# Fitting an antibody to a cupin surface

This site poses a mixed chemical problem: exposed aromatic rings and prolines lie beside acidic side chains, so a binder must cover nonpolar surface without stranding charges. The target is a Cupin 2 conserved barrel domain-containing protein from the Parcubacteria group, and the binder is an antibody Fv.

Target sequence: MESKEQKIEELKQKGYDPVYVWDAEPNEEDPDHTHPFDTHLIILGGEIEIRMENKSIILQSGNVIDILREKVHYGKAGIQGCRYIVAEKH

Starting design: VH: EVQLVQSGAEVKKPGSSVKVSCKASGYTVNYGYIHWVRQAPGQSLEWIGYIKKFKGETDYNQKFKNRATLTVDNPTNTAYMELSSLRSEDTAFYYCVNVYKPFQYWGQGTLVTVSS VL: DIQLTQSPSTLSASVGDRVTITCRASESINEELNNFLTWFQQKPGKAPKLLMYADFQLASGVPSRFSGSGSGTEFTLTISSLQPDDFATYYCQQSSRTSLSFGQGTKVEVK

Here is the predicted structure of the unmutated complex.
Amino acid sequence: MESKEQKIEELKQKGYDPVYVWDAEPNEEDPDHTHPFDTHLIILGGEIEIRMENKSIILQSGNVIDILREKVHYGKAGIQGCRYIVAEKH
Amino acid sequence: EVQLVQSGAEVKKPGSSVKVSCKASGYTVNYGYIHWVRQAPGQSLEWIGYIKKFKGETDYNQKFKNRATLTVDNPTNTAYMELSSLRSEDTAFYYCVNVYKPFQYWGQGTLVTVSS
Amino acid sequence: DIQLTQSPSTLSASVGDRVTITCRASESINEELNNFLTWFQQKPGKAPKLLMYADFQLASGVPSRFSGSGSGTEFTLTISSLQPDDFATYYCQQSSRTSLSFGQGTKVEVK
Repeated sequence: MESKEQKIEELKQKGYDPVYVWDAEPNEEDPDHTHPFDTHLIILGGEIEIRMENKSIILQSGNVIDILREKVHYGKAGIQGCRYIVAEKH
Repeated sequence: EVQLVQSGAEVKKPGSSVKVSCKASGYTVNYGYIHWVRQAPGQSLEWIGYIKKFKGETDYNQKFKNRATLTVDNPTNTAYMELSSLRSEDTAFYYCVNVYKPFQYWGQGTLVTVSS
Repeated sequence: DIQLTQSPSTLSASVGDRVTITCRASESINEELNNFLTWFQQKPGKAPKLLMYADFQLASGVPSRFSGSGSGTEFTLTISSLQPDDFATYYCQQSSRTSLSFGQGTKVEVK
């Protein structure tokens, strides 16, 4: 399996900057919002609900999602939190 | 891009109050944390407290807990810090700081001078 | 509350020097808690300017002569070849979503 460091380097080579890891706390909630950049998320552990276009999906370890710029989205980490890579393409 | 623009300098008498505003623009305002810090002339930075923009949850440095009040007005994307019972020791630059994940965006600072 | 102690408090240096500033934390800064140790530059009359963020990645527009390193309780900021624009005061900071802690600052001044 590809290591965290290898995934980060791969994303930087694809033009993502910044690329960082975030540890969402249990039940951490981000209300509906947008970004002026594309976001690529890779879940490393725990789970997070992402709601977009009135559809919710639960993401777990190994799952990946792309959130395009100006897309309204909501996030809520599960009861054990969620650790994930965030990669931004500006 | 996130920008934080603070209200102008203030001169206050001891015992009065001051309310500093911090208007934010950009994508992080509605779900970030707004912290307030101050810096007395020639001194280090001192944390006052934060307000979580989404829910209005606050926490304060114990030093300021009974004198500082942090609020937000979401329709105008403006955060406020009010400091009461002012003393000469409160003379400082006051900064708002928008914290989102590992990022920080700083306002330009507001000089508050407390003198008789 | 994490206490941050910088050394030295003042540093005299010349253009071209390698400058190293140390920050010690009273307790370990653990990456798993989104606690970050980072560095700021401040010039008189101006707000502090962020030099780097998570894992010592340089903030936008910060020259590559700046670098950060360290883990646990001991961290360093290095300027590989001091430039005239680098004479300033430098602060280490521990940040999390719910707290900001600052070192007392290190003034880098002309020798």

Every structure here is predicted, and every outcome comes from comparing modelled interfaces rather than from measurement. The prefixes H: and L: mark the antibody's heavy and light chains, numbered sequentially, and target residues have no prefix.

Initially, H:Lys101, H:Pro102 and H:Phe103 of CDR-H3 cover the strand residues Pro18, Tyr20 and Trp22. CDR-H1 lies along the loop from Pro31 to Phe37. H:Lys55 pairs with Glu29, and L:Arg97 with Glu25 and Glu28.

Candidate 1. Mutating H:asparagine 30 to proline and H:phenylalanine 54 to tyrosine is favored by the calculation. In CDR-H1, H:Pro30 trades faint contacts with Pro31 and Asp32 for one with His33, while in CDR-H2 either ring rests on Pro31. Proline may stiffen its loop, and a hydroxyl may suit the acidic surroundings, but the contacts explain little. Both mutations carry forward.

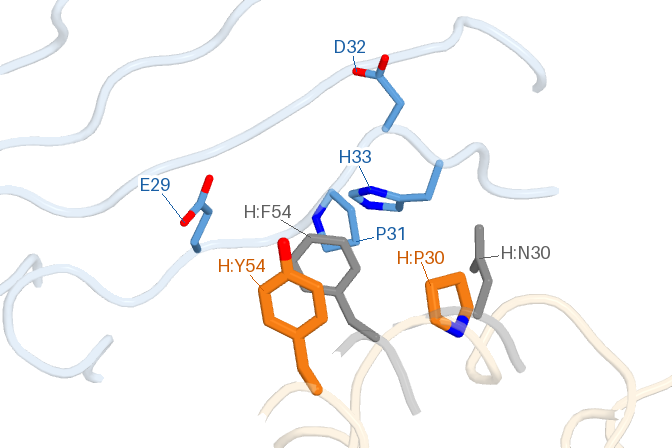
H:Asn30 to proline and H:Phe54 to tyrosine near Glu29, Pro31 and His33, with old side chains gray, new ones orange and target residues blue. These views use one predicted model apiece and draw its polar contacts as dashes; the text counts only contacts that most of the models share.

Candidate 2. With H:lysine 101 to arginine and H:proline 102 to leucine, the design is less likely to bind, by the model, than the best design so far. Arginine keeps the hydrogen bond to Tyr84 and reaches Val86, but leucine loses Trp22. H:Phe103 also leaves Tyr20, suggesting that the larger pair seats CDR-H3 less well in this background.

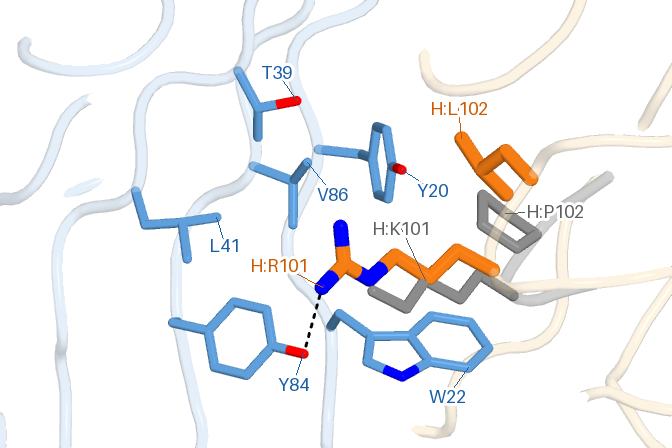
H:Lys101 to arginine and H:Pro102 to leucine beside Tyr20, Trp22 and Tyr84.

Candidate 3. Changing H:tyrosine 54 to asparagine, H:lysine 101 to tryptophan and L:arginine 97 to asparagine is strongly disfavored. The model cannot place this antibody reliably. The old residues supplied packing on Pro31, the Tyr84 bond and salt bridges to Glu25 and Glu28. Removing positive charges is plausibly costly on so acidic a surface.

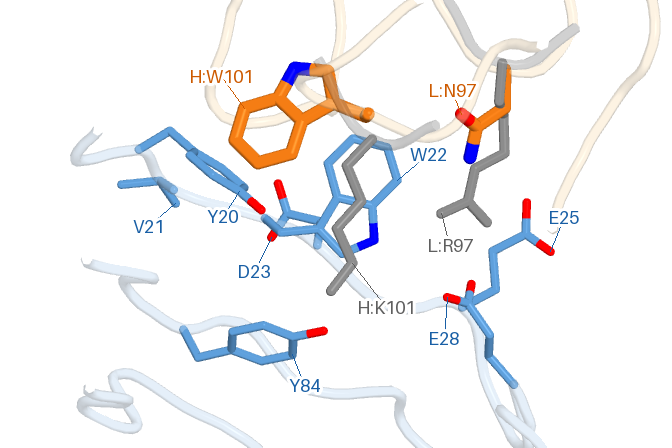
H:Lys101 to tryptophan and L:Arg97 to asparagine, overlaid on the earlier pose near Trp22, Glu25 and Glu28.

Candidate 4. H:tyrosine 100 to glutamate, with L:glutamine 57 to methionine, makes binding more likely, by the model. Glutamate gives up a light touch on His35, and methionine in CDR-L2 forfeits hydrogen bonds to Lys12 and the Val19 backbone. The benefit may be indirect, since H:Tyr27 gains a hydrogen bond to the Thr34 backbone and H:Tyr54 gains one to Glu29. Both mutations are kept.

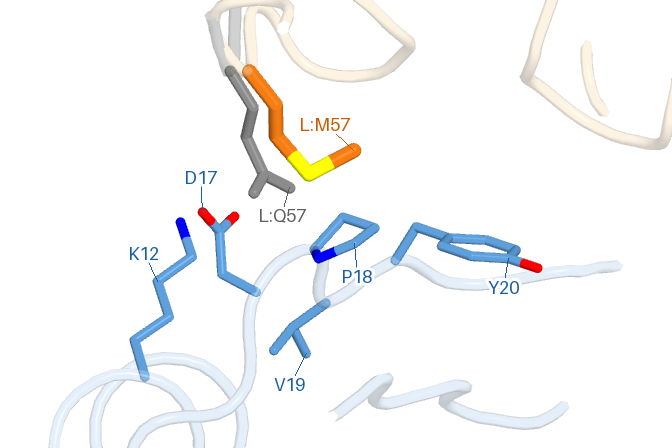
L:Gln57 to methionine near Lys12, Pro18 and Val19.

Candidate 5. H:valine 29 to alanine and L:glutamate 31 to aspartate are together heavily disfavored. Valine lay against His33 and glutamate grazed Asp23, but their shorter replacements yield no dependable complex. Valine's bulk may help support CDR-H1.

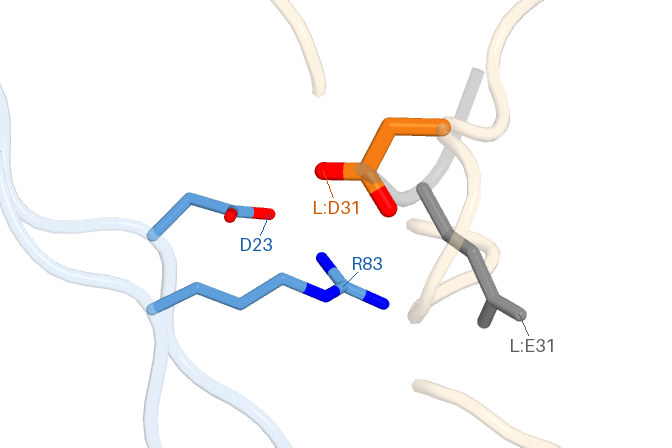
L:Glu31 to aspartate, overlaid on the earlier pose near Asp23 and Arg83.

Candidate 6. After H:tyrosine 54 to phenylalanine, H:lysine 101 to arginine and L:methionine 57 to arginine, predicted binding is far less likely. The antibody's placement is uncertain. Phenylalanine cannot make tyrosine's hydrogen bond to Glu29, and L:Arg57 might repel Lys12, though neither effect is isolated.

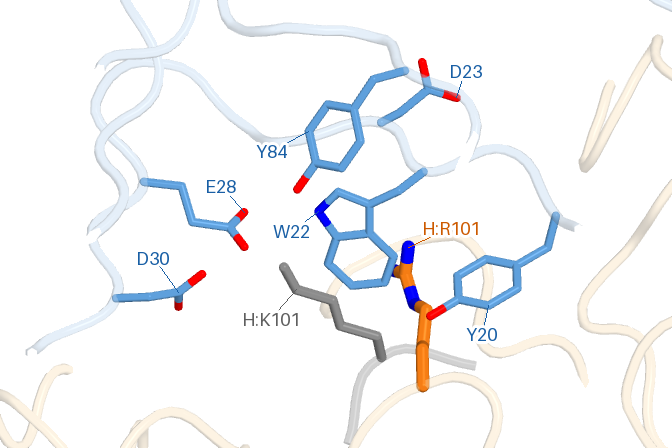
H:Lys101 to arginine among Trp22, Asp30 and Tyr84.

Candidate 7. Combining L:glutamate 32 to glutamine, L:phenylalanine 36 to isoleucine and L:methionine 57 to tryptophan is strongly disfavored by the calculation. No trustworthy arrangement emerges. The old side chains touched the target lightly at most, so lost contacts do not explain the drop.

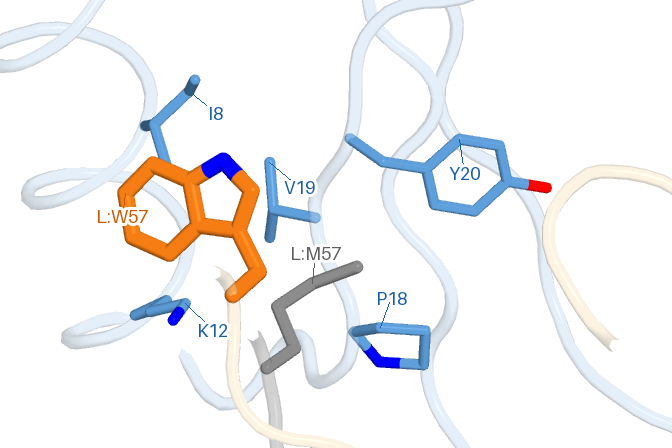
L:Met57 to tryptophan near Ile8, Lys12 and Val19.

Candidate 8. H:tyrosine 54 to glycine, H:lysine 101 to valine and L:asparagine 34 to aspartate leave the design much less likely to bind, by the model. Its position is unresolved, but glycine cannot cover Pro31 as the ring did, and valine cannot replace lysine's bonds to Asp30 and Tyr84. Aspartate would also bring a like charge beside Asp23.

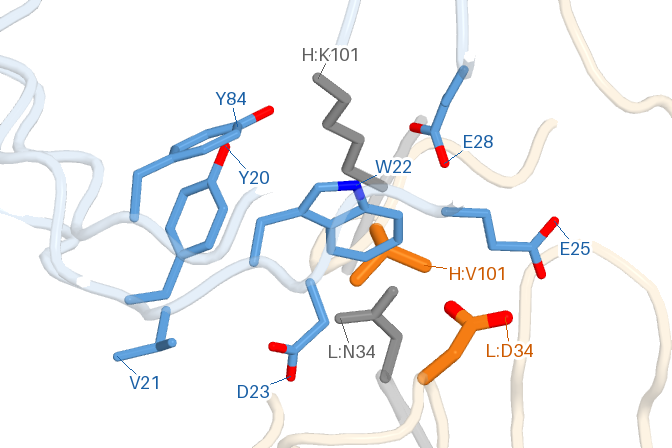
H:Lys101 to valine and L:Asn34 to aspartate, overlaid on the earlier pose near Trp22, Asp23 and Tyr84.

Candidate 9. Mutating H:lysine 101 to arginine, H:phenylalanine 103 to leucine and L:glutamate 32 to threonine is sharply disfavored. Arginine adds a salt bridge to Glu28, and threonine keeps the faint contacts with Asp23 and Arg83. Leucine, however, loses the ring's hold on Pro18 and Tyr20, and H:Tyr54 loses its Glu29 bond. An extra charge pair apparently cannot repay these losses.

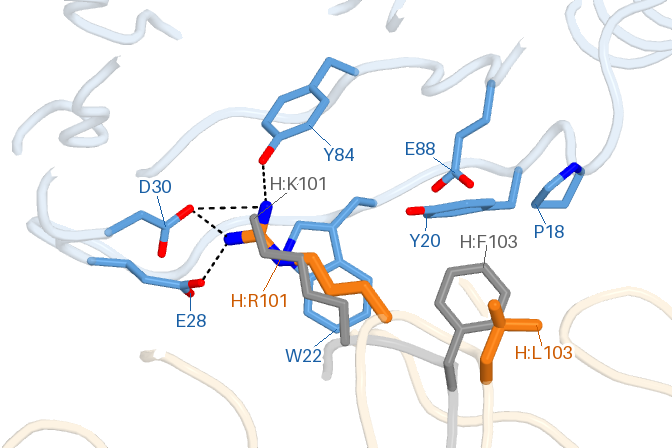
H:Lys101 to arginine and H:Phe103 to leucine beside Pro18, Tyr20 and Glu28.

Candidate 10. With H:valine 29 to leucine and H:lysine 101 to serine, modelled binding becomes far less likely. The prediction settles on no clear complex. Serine is uncharged and probably too short to reach Asp30 and Tyr84, while leucine may fit poorly where valine met His33.

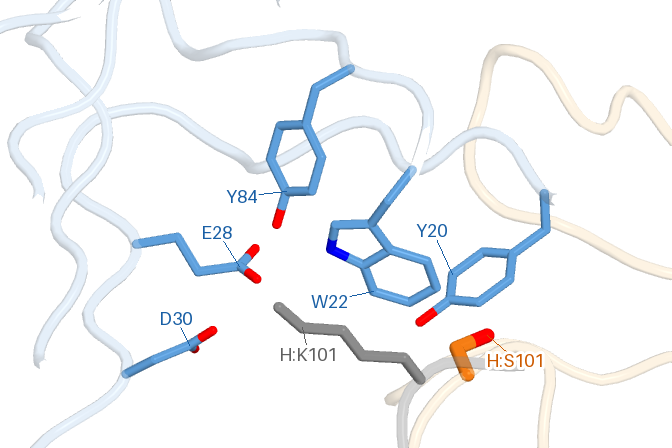
H:Lys101 to serine, overlaid on the earlier pose near Trp22, Asp30 and Tyr84.

Candidate 11. H:tyrosine 27 to threonine, paired with L:arginine 97 to tyrosine, is strongly disfavored. The new contacts cannot be read reliably. H:Tyr27 had bonded to the Thr34 backbone, and a neutral ring in CDR-L3 cannot reproduce arginine's salt bridges to Glu25 and Glu28.

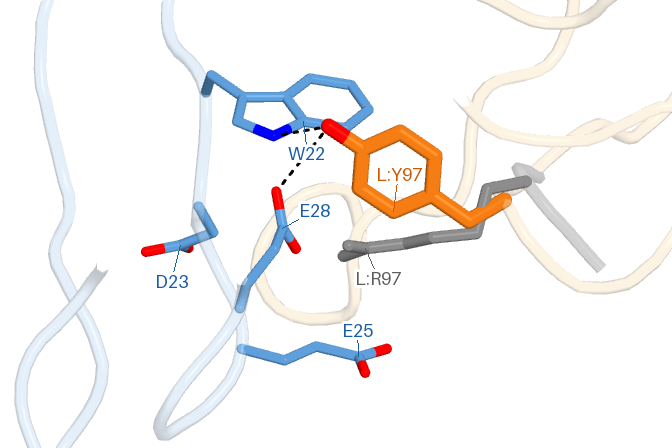
L:Arg97 to tyrosine near Trp22, Glu25 and Glu28.

Candidate 12. Changing H:proline 102 to methionine and L:phenylalanine 36 to tryptophan lowers the predicted likelihood of binding. Tryptophan reaches Trp22, where phenylalanine made no lasting contact, but methionine retains only Tyr20 and H:Lys101 loses its Tyr84 bond. Covering Trp22 from the light chain seems not to compensate.

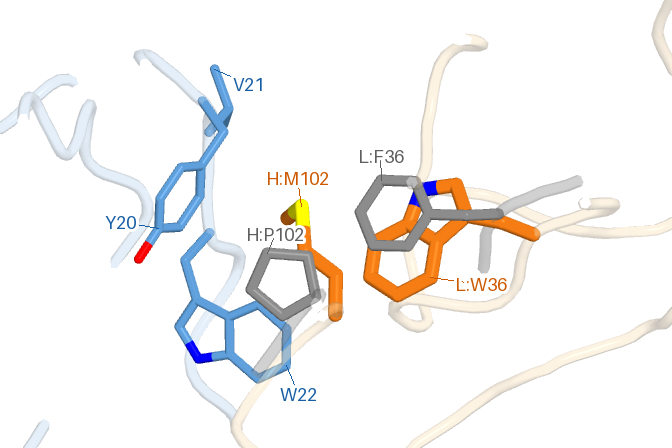
H:Pro102 to methionine and L:Phe36 to tryptophan beside Tyr20 and Trp22.

Candidate 13. L:methionine 57 to valine and L:arginine 97 to tyrosine are heavily disfavored by the calculation, which finds no convincing placement. Methionine only brushed Pro18, Val19 and Tyr20. Both candidates carrying L:Tyr97 fare alike, pointing to the lost salt bridges without proving the cause.

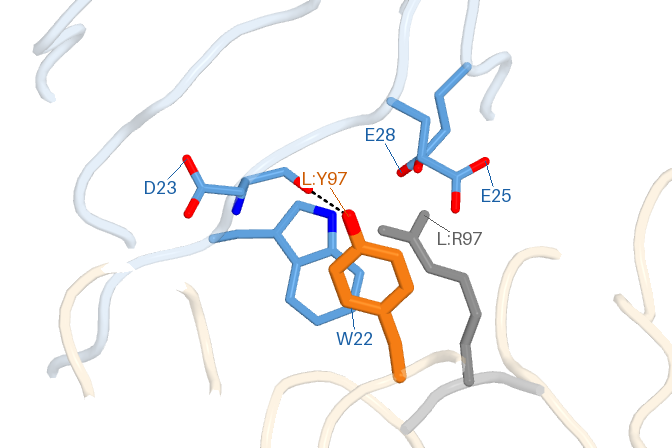
L:Arg97 to tyrosine with Asp23, Glu25 and Glu28.

Candidate 14. With H:lysine 101 to arginine, H:proline 102 to leucine and L:methionine 57 to glutamine, the design is more likely to bind, by the model. Arginine and leucine both cover Tyr20 and Trp22, arginine keeps the bonds to Asp30 and Tyr84, and glutamine regains Lys12 and the Val19 backbone. All three carry forward. This sequence differs from candidate 2 only by H:Glu100, so glutamate helps in this setting, perhaps by changing how CDR-H3 sits.

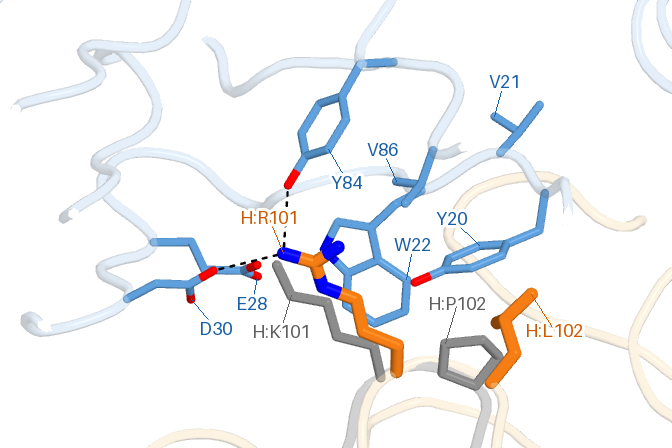
H:Lys101 to arginine and H:Pro102 to leucine among Tyr20, Trp22, Asp30 and Tyr84.

Candidate 15. H:valine 29 to threonine plus L:asparagine 34 to methionine is strongly disfavored against the best design so far. Threonine loses a slight contact with His33. Methionine still lies against Trp22 and Asp23, but the hydrogen bond to the Asp23 backbone disappears, as does the one from neighboring L:Leu33 to Asp23. Packing alone seems insufficient here.

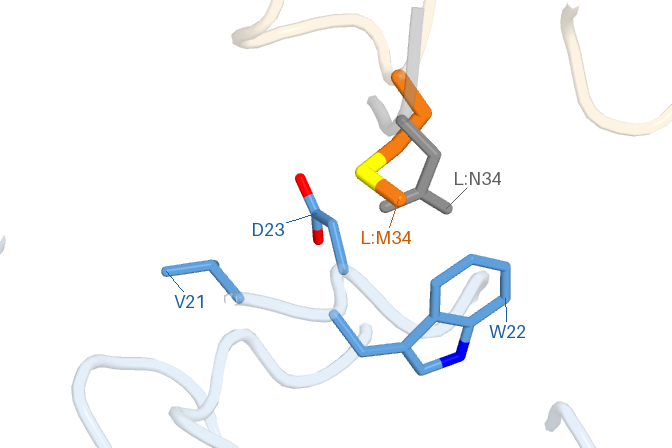
L:Asn34 to methionine beside Val21, Trp22 and Asp23.

Candidate 16. Mutating H:proline 30 to threonine and L:leucine 33 to arginine makes binding much less likely, by the model. Proline had rested on Pro31 and His33, and leucine on Asp23, whereas their replacements only skim Pro31 and Asp23. The antibody shifts and H:Tyr27 loses its bonds to Thr34 and His35, which new contacts elsewhere apparently cannot offset.

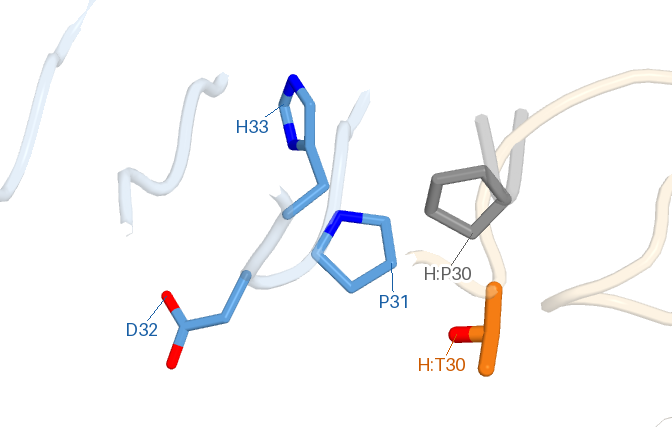
H:Pro30 to threonine near Pro31, Asp32 and His33.

Candidate 17. H:tyrosine 27 to leucine, L:glutamine 57 to isoleucine and L:arginine 97 to lysine are together sharply disfavored, and the bound geometry is uncertain. The nonpolar replacements cannot make tyrosine's hydrogen bonds to Thr34 and His35, or glutamine's to Lys12 and Val19. Lysine keeps the charge but may not span Asp23, Glu25 and Glu28 as arginine does.

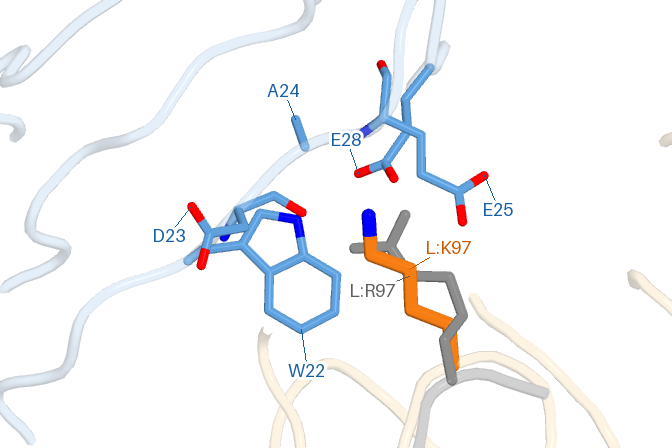
L:Arg97 to lysine, overlaid on the earlier pose near Asp23, Glu25 and Glu28.

The best design overall is candidate 14, which has a confidently predicted interface and is far more likely to bind than the start, by the model. It carries H:Pro30, H:Tyr54, H:Glu100, H:Arg101 and H:Leu102 with the original light chain.

Final design: VH: EVQLVQSGAEVKKPGSSVKVSCKASGYTVPYGYIHWVRQAPGQSLEWIGYIKKYKGETDYNQKFKNRATLTVDNPTNTAYMELSSLRSEDTAFYYCVNVERLFQYWGQGTLVTVSS VL: DIQLTQSPSTLSASVGDRVTITCRASESINEELNNFLTWFQQKPGKAPKLLMYADFQLASGVPSRFSGSGSGTEFTLTISSLQPDDFATYYCQQSSRTSLSFGQGTKVEVK

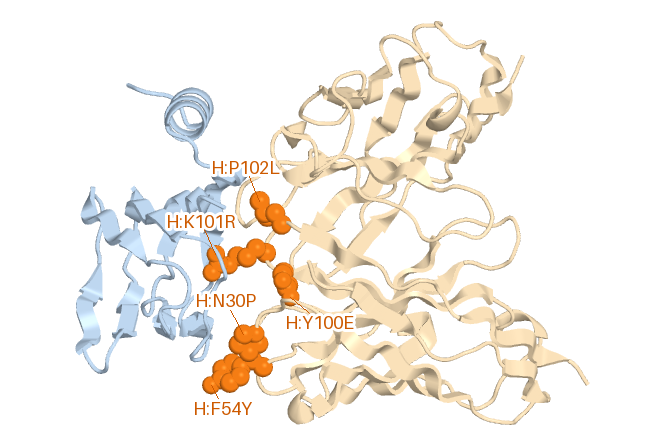
The final complex, with the target pale blue, the binder pale orange and side chains that differ from the start as orange spheres.

On this target, the predictions favor a nonpolar cover for Pro18, Tyr20 and Trp22, supplied by H:Leu102, the ring of H:Phe103 and the long side chain of H:Arg101, which also bonds to Asp30 and Tyr84. That arrangement does better with H:Glu100 than with tyrosine. Around it, the favored designs meet the acids with positive H:Lys55 and L:Arg97, bond to exposed backbone through the amides of L:Asn34 and L:Gln57, and line the target's loop with the rings of H:Tyr27, H:Pro30, H:Tyr31 and H:Tyr54.

The calculation disfavors candidates that strip the charge from H:101 or L:97, the ring from H:27 or H:103, or the amide from L:34, as well as those that replace H:Val29. Because the mutations come in groups, these individual preferences remain inferences, and mutations disfavored in one background can be part of a favored design in another.